# Editing a nanobody against a marine dioxygenase domain

Our target was a prolyl 4-hydroxylase alpha subunit Fe(2+) 2OG dioxygenase domain-containing protein from a marine metagenome.

Target sequence: MINDNFLDIESFHKIQTKLLSEDIHWFYHNYTDNIYQDNNQFYFGHHFYELNRWTSPFAEILEPLLLKIKPVCIHSIRANLMARTNEIAESDFHSDLKEFIPDEDRLSQWTTAIFYINTNNGYTKLSDGTIVESKSNRLLTMSSNIEHLGTTCTDQKRRVVINLNYYL

Starting nanobody, numbered sequentially along the chain: EVQLVESGGGQVETGGSLRLSCQASGSISNPSFMAWFRQRPGKEREFVATIFFDIGDTTYGSSVKGRFTISRDNAKSTVYLQMNSLKPEDTAVYYCYAFRGLRYSWGQGTQVTVSS

The two are predicted to dock like this:
């Protein structure tokens, strides 16, 4: 499901401004779900919530997002930053929670969401071939069993999203 | 309602030390984390340090790492900011912050002035 203009503009700008600022720390990640390094991918992450704990002093920026989503249980919340490349590079298809919830029936009851922070020519591709463009203040929601991949962009310095995994 | 009371601000010479304290009370007396932010003259509020109450881990802003130490007193719902090797650039209003599950509060701030 795609919801455009998900937050009011003031709430969205607070999130966007913080995530694109120099004040927030980004941690380098090797691309661990690709055992082949022929695409030479990496990304940067900032964890807000993982392993049943809040992990960022900037967690307050998530308030308007979480008050609208109203999850019963949060598995993980992480901002991802993909640096610009000369050509769009796709990651491999994956589902975020599979190694934590291997039972397909249980996995399908969880929600994976992607909240797009900046407009760019990168995208999210679903396993059925659906392309979801990166558009500021867009929320993509899917059942957590649906495989998907993300991309780099070529037209902005970086592609930034918030990745959420939760139960309703 | 949550209330945060800062203390320990004041004036100190370059190279000196100060210790700030902040006590949380009310509904956020057992926060997920507490933090210090600061606002330097003419600048936006910026992150200084945080301590997470579950396992005690800490994170620091790059400009203060190695000079400042955040700690807590388990018995008092109190956090401290030990500021060593102070520089004129550390002159700011320092704000205490507490967060618990999307409920959060800011203190009113305490002035720190570092003279050259």
């Amino acid at each position: 499901m795609i919801n455009d203009n998900f937050l009011d503009i003031e709430s969205f700008h607070k999130i966007q401004t913080k995530l694109l600022s120099e004040d927030i720390h980004w941690f380098y990640h090797n691309y661990t779900d690709n055992i082949y390094q022929d695409n030479n991918q990496f990304y940067f992450g900032h964890h807000f919530y993982e392993l049943n704990r809040w992990t960022s002093p900037f967690a307050e920026i998530l308030e308007p997002l979480l008050l609208k989503i109203k999850p019963v249980c949060i598995h993980s919340i992480r901002a991802n930053l993909m640096a610009r490349t000369n050509e769009i590079a796709e990651s491999d298809f994956h589902s975020d929670l599979k190694e934590f919830i291997p039972d397909e029936d249980r996995l399908s009851q969880w929600t994976t969401a992607i909240f797009y922070i900046n407009t760019n020519n990168g995208y999210t591709k679903l396993s059925d071939g659906t392309i979801v463009e990166s558009k500021s203040n867009r929320l993509l929601t899917m059942s957590s069993n649906i495989e998907h991949l993300g991309t780099t962009c070529t037209d902005q310095k970086r592609r930034v999203v918030i990745n959420l995994n939760y139960y309703l | 309602e949550v209330q945060l009371v800062e203390s320990g601000g004041g004036q100190v010479e370059t190279g000196g030390s100060l210790r700030l304290s902040c006590q949380a009370s009310g509904s956020i007396s057992n926060p997920s984390f507490m933090a210090w932010f600061r606002q330097r003259p003419g600048k936006e509020r910026e992150f200084v340090a945080t301590i997470f109450f579950d396992i005690g881990d800490t994170t620091y802003g790059s400009s203060v790492k190695g000079r400042f130490t955040i700690s807590r007193d388990n018995a008092k719902s109190t956090v401290y900011l030990q500021m060593n090797s102070l520089k004129p650039e550390d002159t700011a209003v320092y704000y205490c912050y507490a967060f618990r599950g999307l409920r959060y509060s800011w203190g009113q701030g305490t002035q720190v002035t570092v003279s050259s």

Every structure here, and every gain, loss or tie, was computed rather than measured.

## p.Phe52Tyr

Let's begin in the nanobody's CDR2, where Phe52 lay against the target's Trp54, Thr55 and Ser56. With tyrosine there, computed binding stayed about level, so the starting design remained the parent sequence, our best so far.

Tyr52 hydrogen-bonded to the backbone of Thr55 and Ser56 but packed only against Thr55, and the binder's Thr50 lost touch with target Pro57. The polar gains may simply have offset the lost packing.

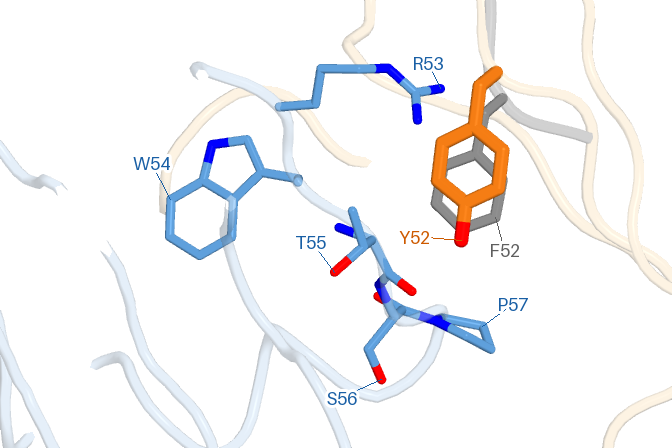
The p.Phe52Tyr edit beside target residues Arg53 to Pro57, with the old side chain gray, the new one orange and the target's residues blue. Dashes in these pictures mark polar contacts in a single prediction; the description keeps to bonds found in a majority of the models.

## p.Phe52His + p.Tyr104Lys

Here Phe52 became histidine, and lysine replaced CDR3's Tyr104, which had rested on target Glu60 and Glu63 and hydrogen-bonded to the latter. This design scored far below the parent sequence.

No reliable binding pose emerged, and this design alone could not tell us which edit was responsible.

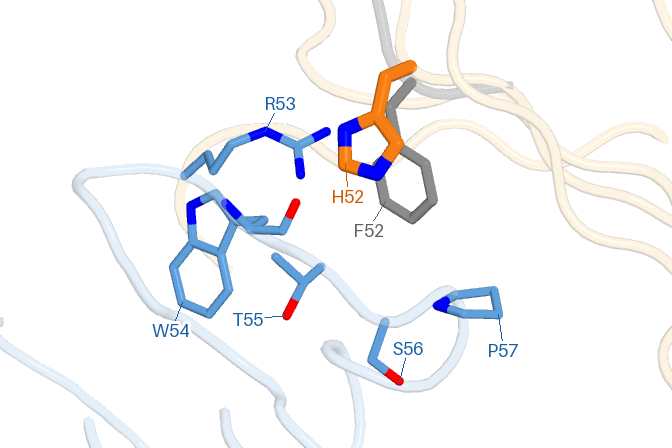
The p.Phe52His edit near target residues Arg53 to Pro57, with the variant laid onto the parent's pose.

## p.Tyr104Lys

Now take the lysine by itself, in place of the tyrosine that met those two target glutamates. Computed binding went down sharply.

The complex could not be modelled with confidence. You might expect lysine to suit an acidic patch, but a flexible charged chain apparently could not replace the ring's broad surface and its hydroxyl.

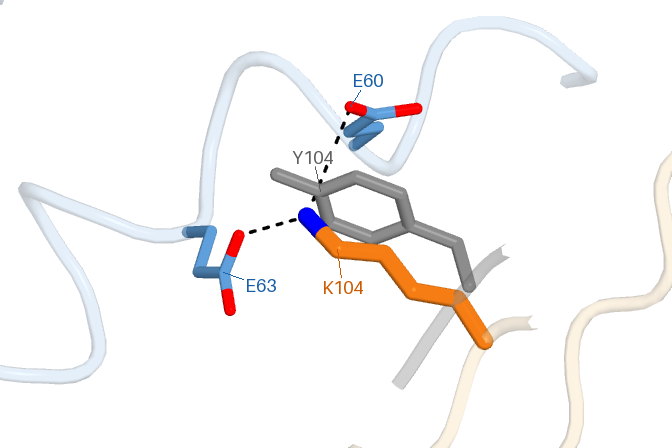
The p.Tyr104Lys edit with target Glu60 and Glu63.

## p.Asp57Tyr

Back in CDR2, the binder's Asp57 formed a salt bridge with target Arg53. Exchanging it for tyrosine was predicted to weaken binding greatly.

Tyr57 found no lasting partner, although the binder's Leu102 picked up a contact with target Trp54. Removing a negative charge near the arginine was a plausible cause.

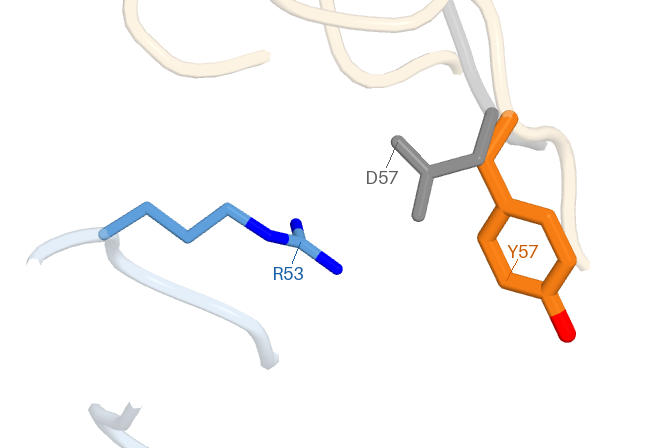
The p.Asp57Tyr edit with target Arg53.

## p.Phe99Gly

Phe99, in CDR3, nestled against the target's Trp54 and Ala59. The design with glycine there was far inferior by the score.

Its placement on the target was uncertain. Glycine has no side chain, so the edit probably emptied a hydrophobic contact and may also have loosened the loop.

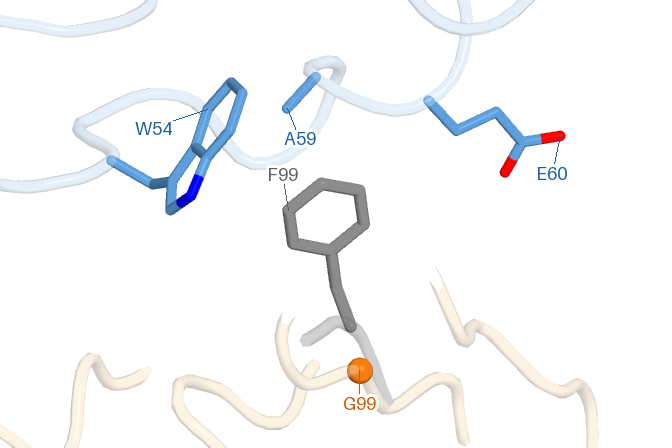
The p.Phe99Gly edit near target Trp54, Ala59 and Glu60, with the variant laid onto the parent's pose.

## p.Phe52Tyr + p.Leu102Ile

This design paired tyrosine at binder position 52 with isoleucine in place of CDR3's Leu102, which touched Glu63 and Leu66 on a target helix. Together they were predicted to diminish binding severely.

There was no dependable pose to inspect. Since Tyr52 alone had been neutral, suspicion fell on isoleucine, which branches closer to the backbone, though it was not tested separately.

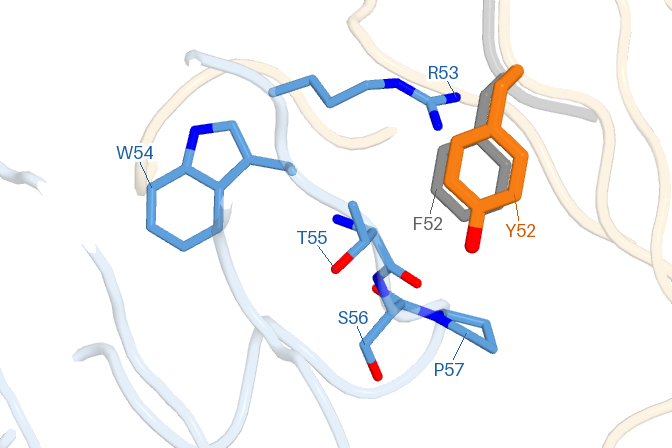
The p.Phe52Tyr edit from this pair, with target residues Arg53 to Pro57.

## p.Asp57Leu

Next, leucine replaced the binder's Asp57, the salt-bridge partner of target Arg53. The result scored below the parent sequence.

Like tyrosine, leucine made no persistent contact. Both gave up the charge, which could explain the shared direction, but the contacts did not explain why tyrosine cost more.

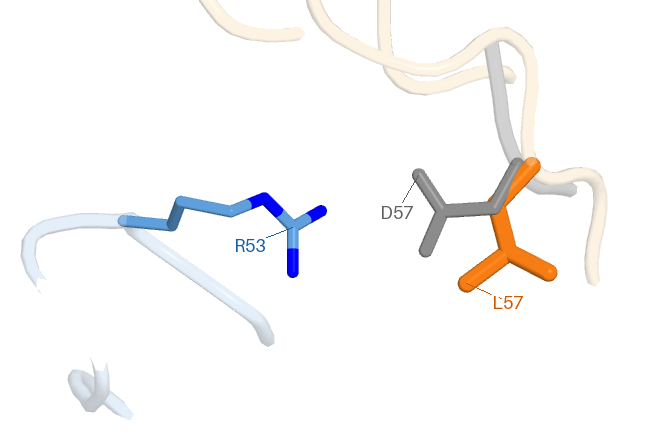
The p.Asp57Leu edit with target Arg53.

## p.Phe52His

What about histidine alone at binder position 52, where phenylalanine lay along target Trp54 to Ser56? Computed binding fell a long way.

No convincing pose was found, so either half of the earlier histidine and lysine pair was damaging by itself. Given that tyrosine was tolerated, this site seemed to prefer a six-membered ring to a smaller, more polar one.

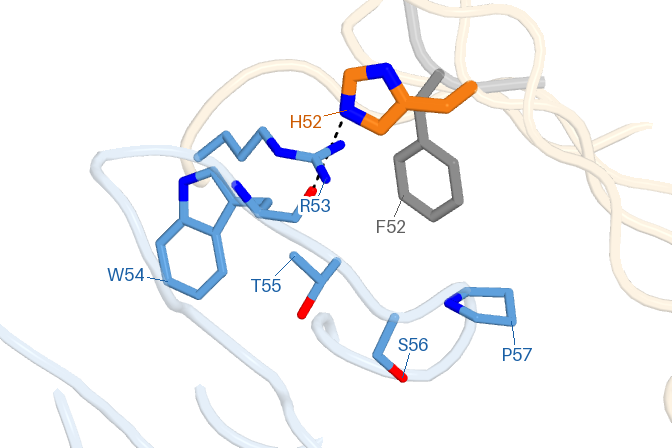
The p.Phe52His edit with target residues Arg53 to Pro57.

## p.Phe52Tyr + p.Tyr97Thr

Here Tyr52 came with threonine in place of CDR3's Tyr97, which both packed against and hydrogen-bonded to target Glu60. By the score, the pair was far inferior to the parent sequence.

The docking was unresolved. Threonine keeps a hydroxyl but is probably too short to reach Glu60, making it the likelier cause, although an effect of the combination remained possible.

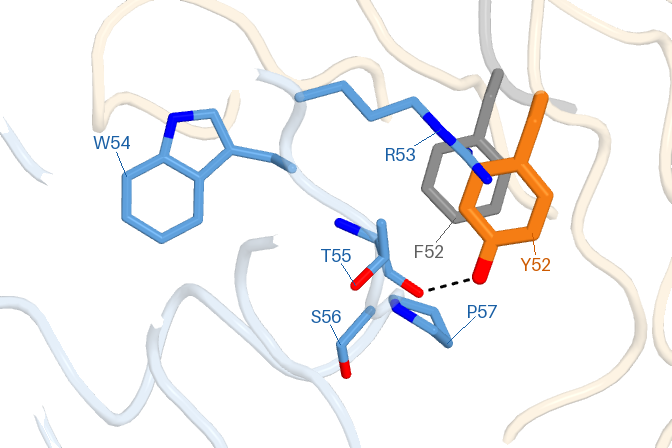
The p.Phe52Tyr edit, made alongside p.Tyr97Thr, with target residues Arg53 to Pro57.

## p.Phe33Leu

Let's turn to CDR1, where Phe33 covered the target's Ser56 and Pro57. Leucine there was predicted to weaken binding.

Leu33 held only Pro57. The binder's Phe52 also slipped off target Trp54 and Ser56, and the salt bridge from Asp57 to target Arg53 disappeared, suggesting that the ring had helped seat CDR2 as well.

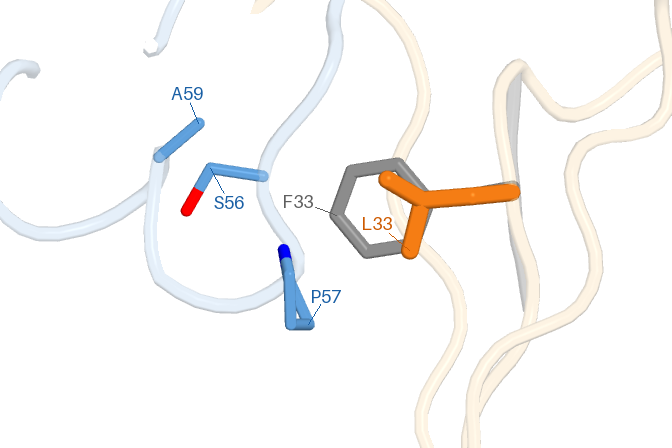
The p.Phe33Leu edit with target Ser56, Pro57 and Ala59.

## p.Thr59Glu

The binder's Thr59, in CDR2, had no regular contact with the target. With glutamate in its place, computed binding went up, and this became the parent sequence.

The longer side chain reached target His25 and formed a hydrogen bond, a plausible source of the gain. Meanwhile binder Phe52 lost its contact with target Trp54, and Asp57 lost its salt bridge, so that bridge was evidently dispensable here.

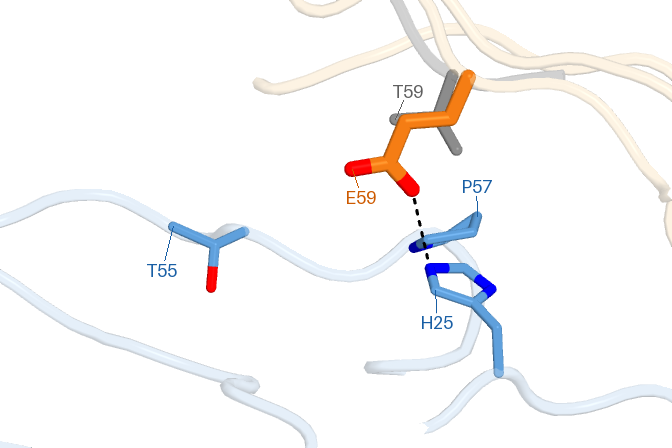
The p.Thr59Glu edit with target His25, Thr55 and Pro57.

## p.Phe33Met

Methionine then replaced the binder's Phe33, the ring over target Ser56 and Pro57. This design scored far below the new parent sequence.

Met33 retained only Pro57, and its neighbor Ser32 came away from target Trp54. Like leucine, methionine is hydrophobic, but it seemed a poor substitute for a flat ring against this proline-containing loop.

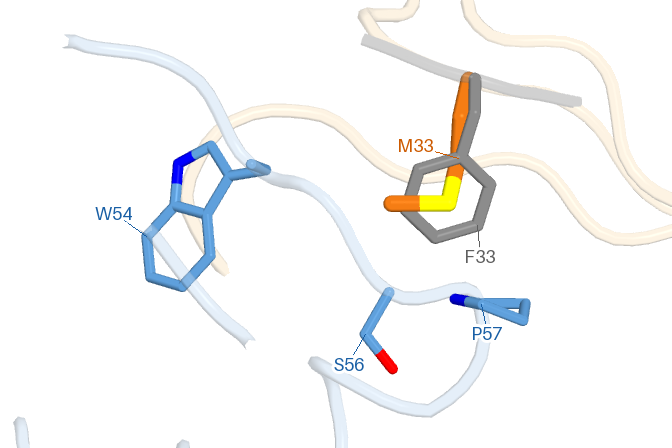
The p.Phe33Met edit with target Trp54, Ser56 and Pro57.

## p.Ser32Asn

Next door in CDR1, Ser32 leaned on the target's Trp54. Asparagine was predicted to boost binding, and the edit joined Glu59 in the parent sequence.

Asn32 touched the same tryptophan and gained no new partner. Its amide might have covered the ring better, but the contacts alone did not explain the improvement.

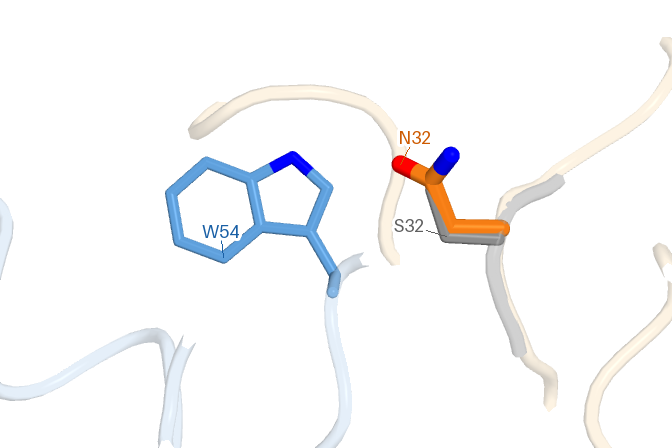
The p.Ser32Asn edit with target Trp54.

## p.Phe99Leu + p.Tyr104Val

Two CDR3 rings became aliphatic at once: Phe99, which met target Trp54 and Ala59, and Tyr104, which met Glu60 and Glu63. Computed binding dropped steeply.

The pose was too uncertain to read. We could not divide the blame, but the result agreed with the earlier single edits in suggesting that these positions needed aromatic bulk.

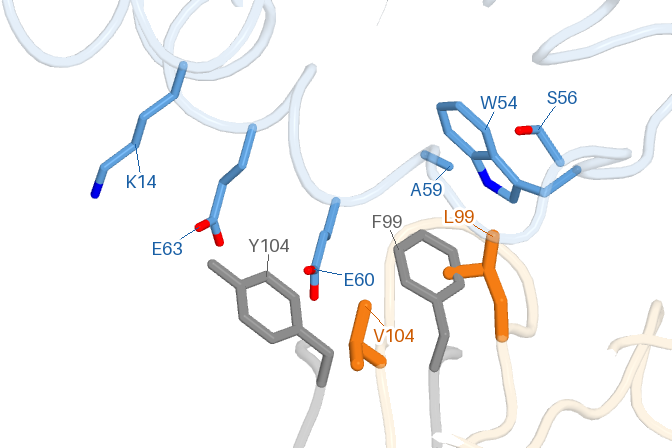
The p.Phe99Leu + p.Tyr104Val edits with target residues including Trp54, Ala59, Glu60 and Glu63.

## p.Asn30Ser + p.Gly101Asn

In CDR1, Asn30 had no stable target contact, while CDR3's Gly101 only grazed target Trp54. The design carrying serine and asparagine, respectively, was superior by the score, and both edits entered the parent sequence.

Ser30 still made no steady contact, whereas Asn101 hydrogen-bonded to Trp54. That bond offered a likely explanation, but neither edit was tested alone.

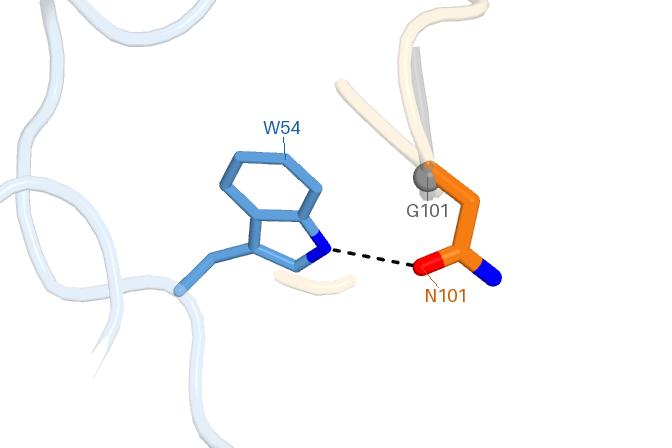
The p.Gly101Asn edit with target Trp54.

## p.Leu102Arg + p.Tyr104Gln

By now the binder's Leu102 touched target Trp54, Glu63 and Leu66, and Tyr104 still engaged Glu60 and Glu63. Substituting arginine and glutamine was predicted to diminish binding drastically, so the parent sequence stood.

No trustworthy pose remained. Both residues could in principle bond to glutamate, but together they probably sacrificed too much nonpolar packing.

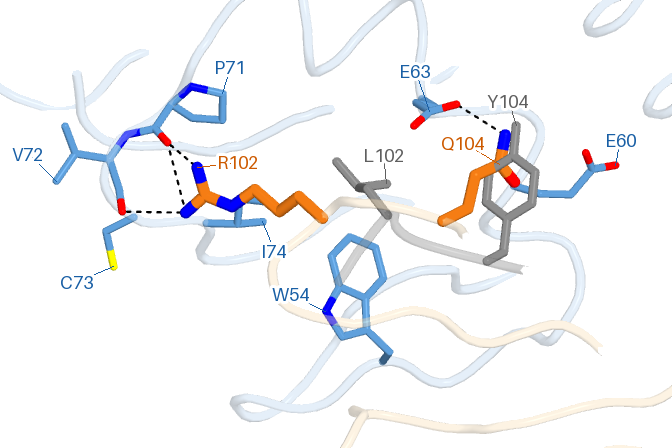
The p.Leu102Arg + p.Tyr104Gln edits with target residues including Trp54, Glu60 and Glu63.

## What this target wanted from a binder

The best design carried p.Asn30Ser + p.Ser32Asn + p.Thr59Glu + p.Gly101Asn. It scored far above the start, with a confidently predicted interface.

Final sequence: EVQLVESGGGQVETGGSLRLSCQASGSISSPNFMAWFRQRPGKEREFVATIFFDIGDTEYGSSVKGRFTISRDNAKSTVYLQMNSLKPEDTAVYYCYAFRNLRYSWGQGTQVTVSS

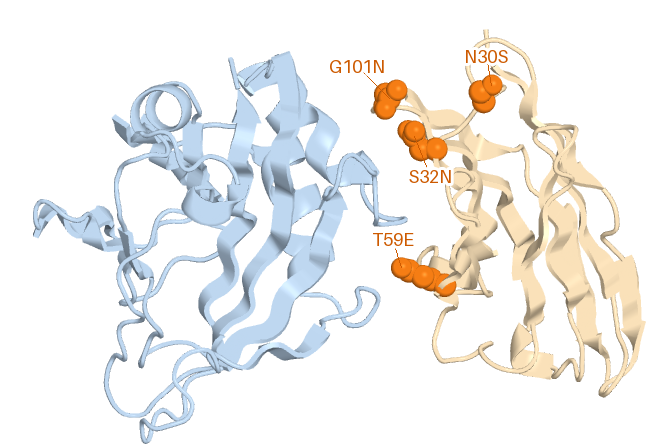
The whole final complex, with the target pale blue, the binder pale orange and side chains that differ from the start as orange spheres.

So what did the predictions favor? On the target loop from Arg53 to Phe58, they favored aromatic cover: binder Phe33 over Ser56 and Pro57, and phenylalanine or tyrosine at position 52. The framework's Phe37 and Phe47, never edited, met target Phe58. Target Trp54 was a hub, surrounded by the binder's Asn32, Phe52, Phe99, Asn101 and Leu102.

Along the target helix, the predictions favored keeping Tyr97 and Tyr104, which combined packing with hydrogen bonds to Glu60 and Glu63, and Leu102 against Leu66.

They also favored acidic residues in CDR2. Binder Asp54 kept its salt bridge to target Arg53, and positions 57 and 59 did best as aspartate and glutamate, although neither Asp57's bridge nor Glu59's bond to target His25 persisted in the final model. One possible repulsion, between binder Glu46 and target Asp23, went untested.

The predicted gains came from polar edits at positions that had started with small side chains or little contact. The predictions counted against trading the core rings for smaller or more flexible residues, even when the new charge looked complementary.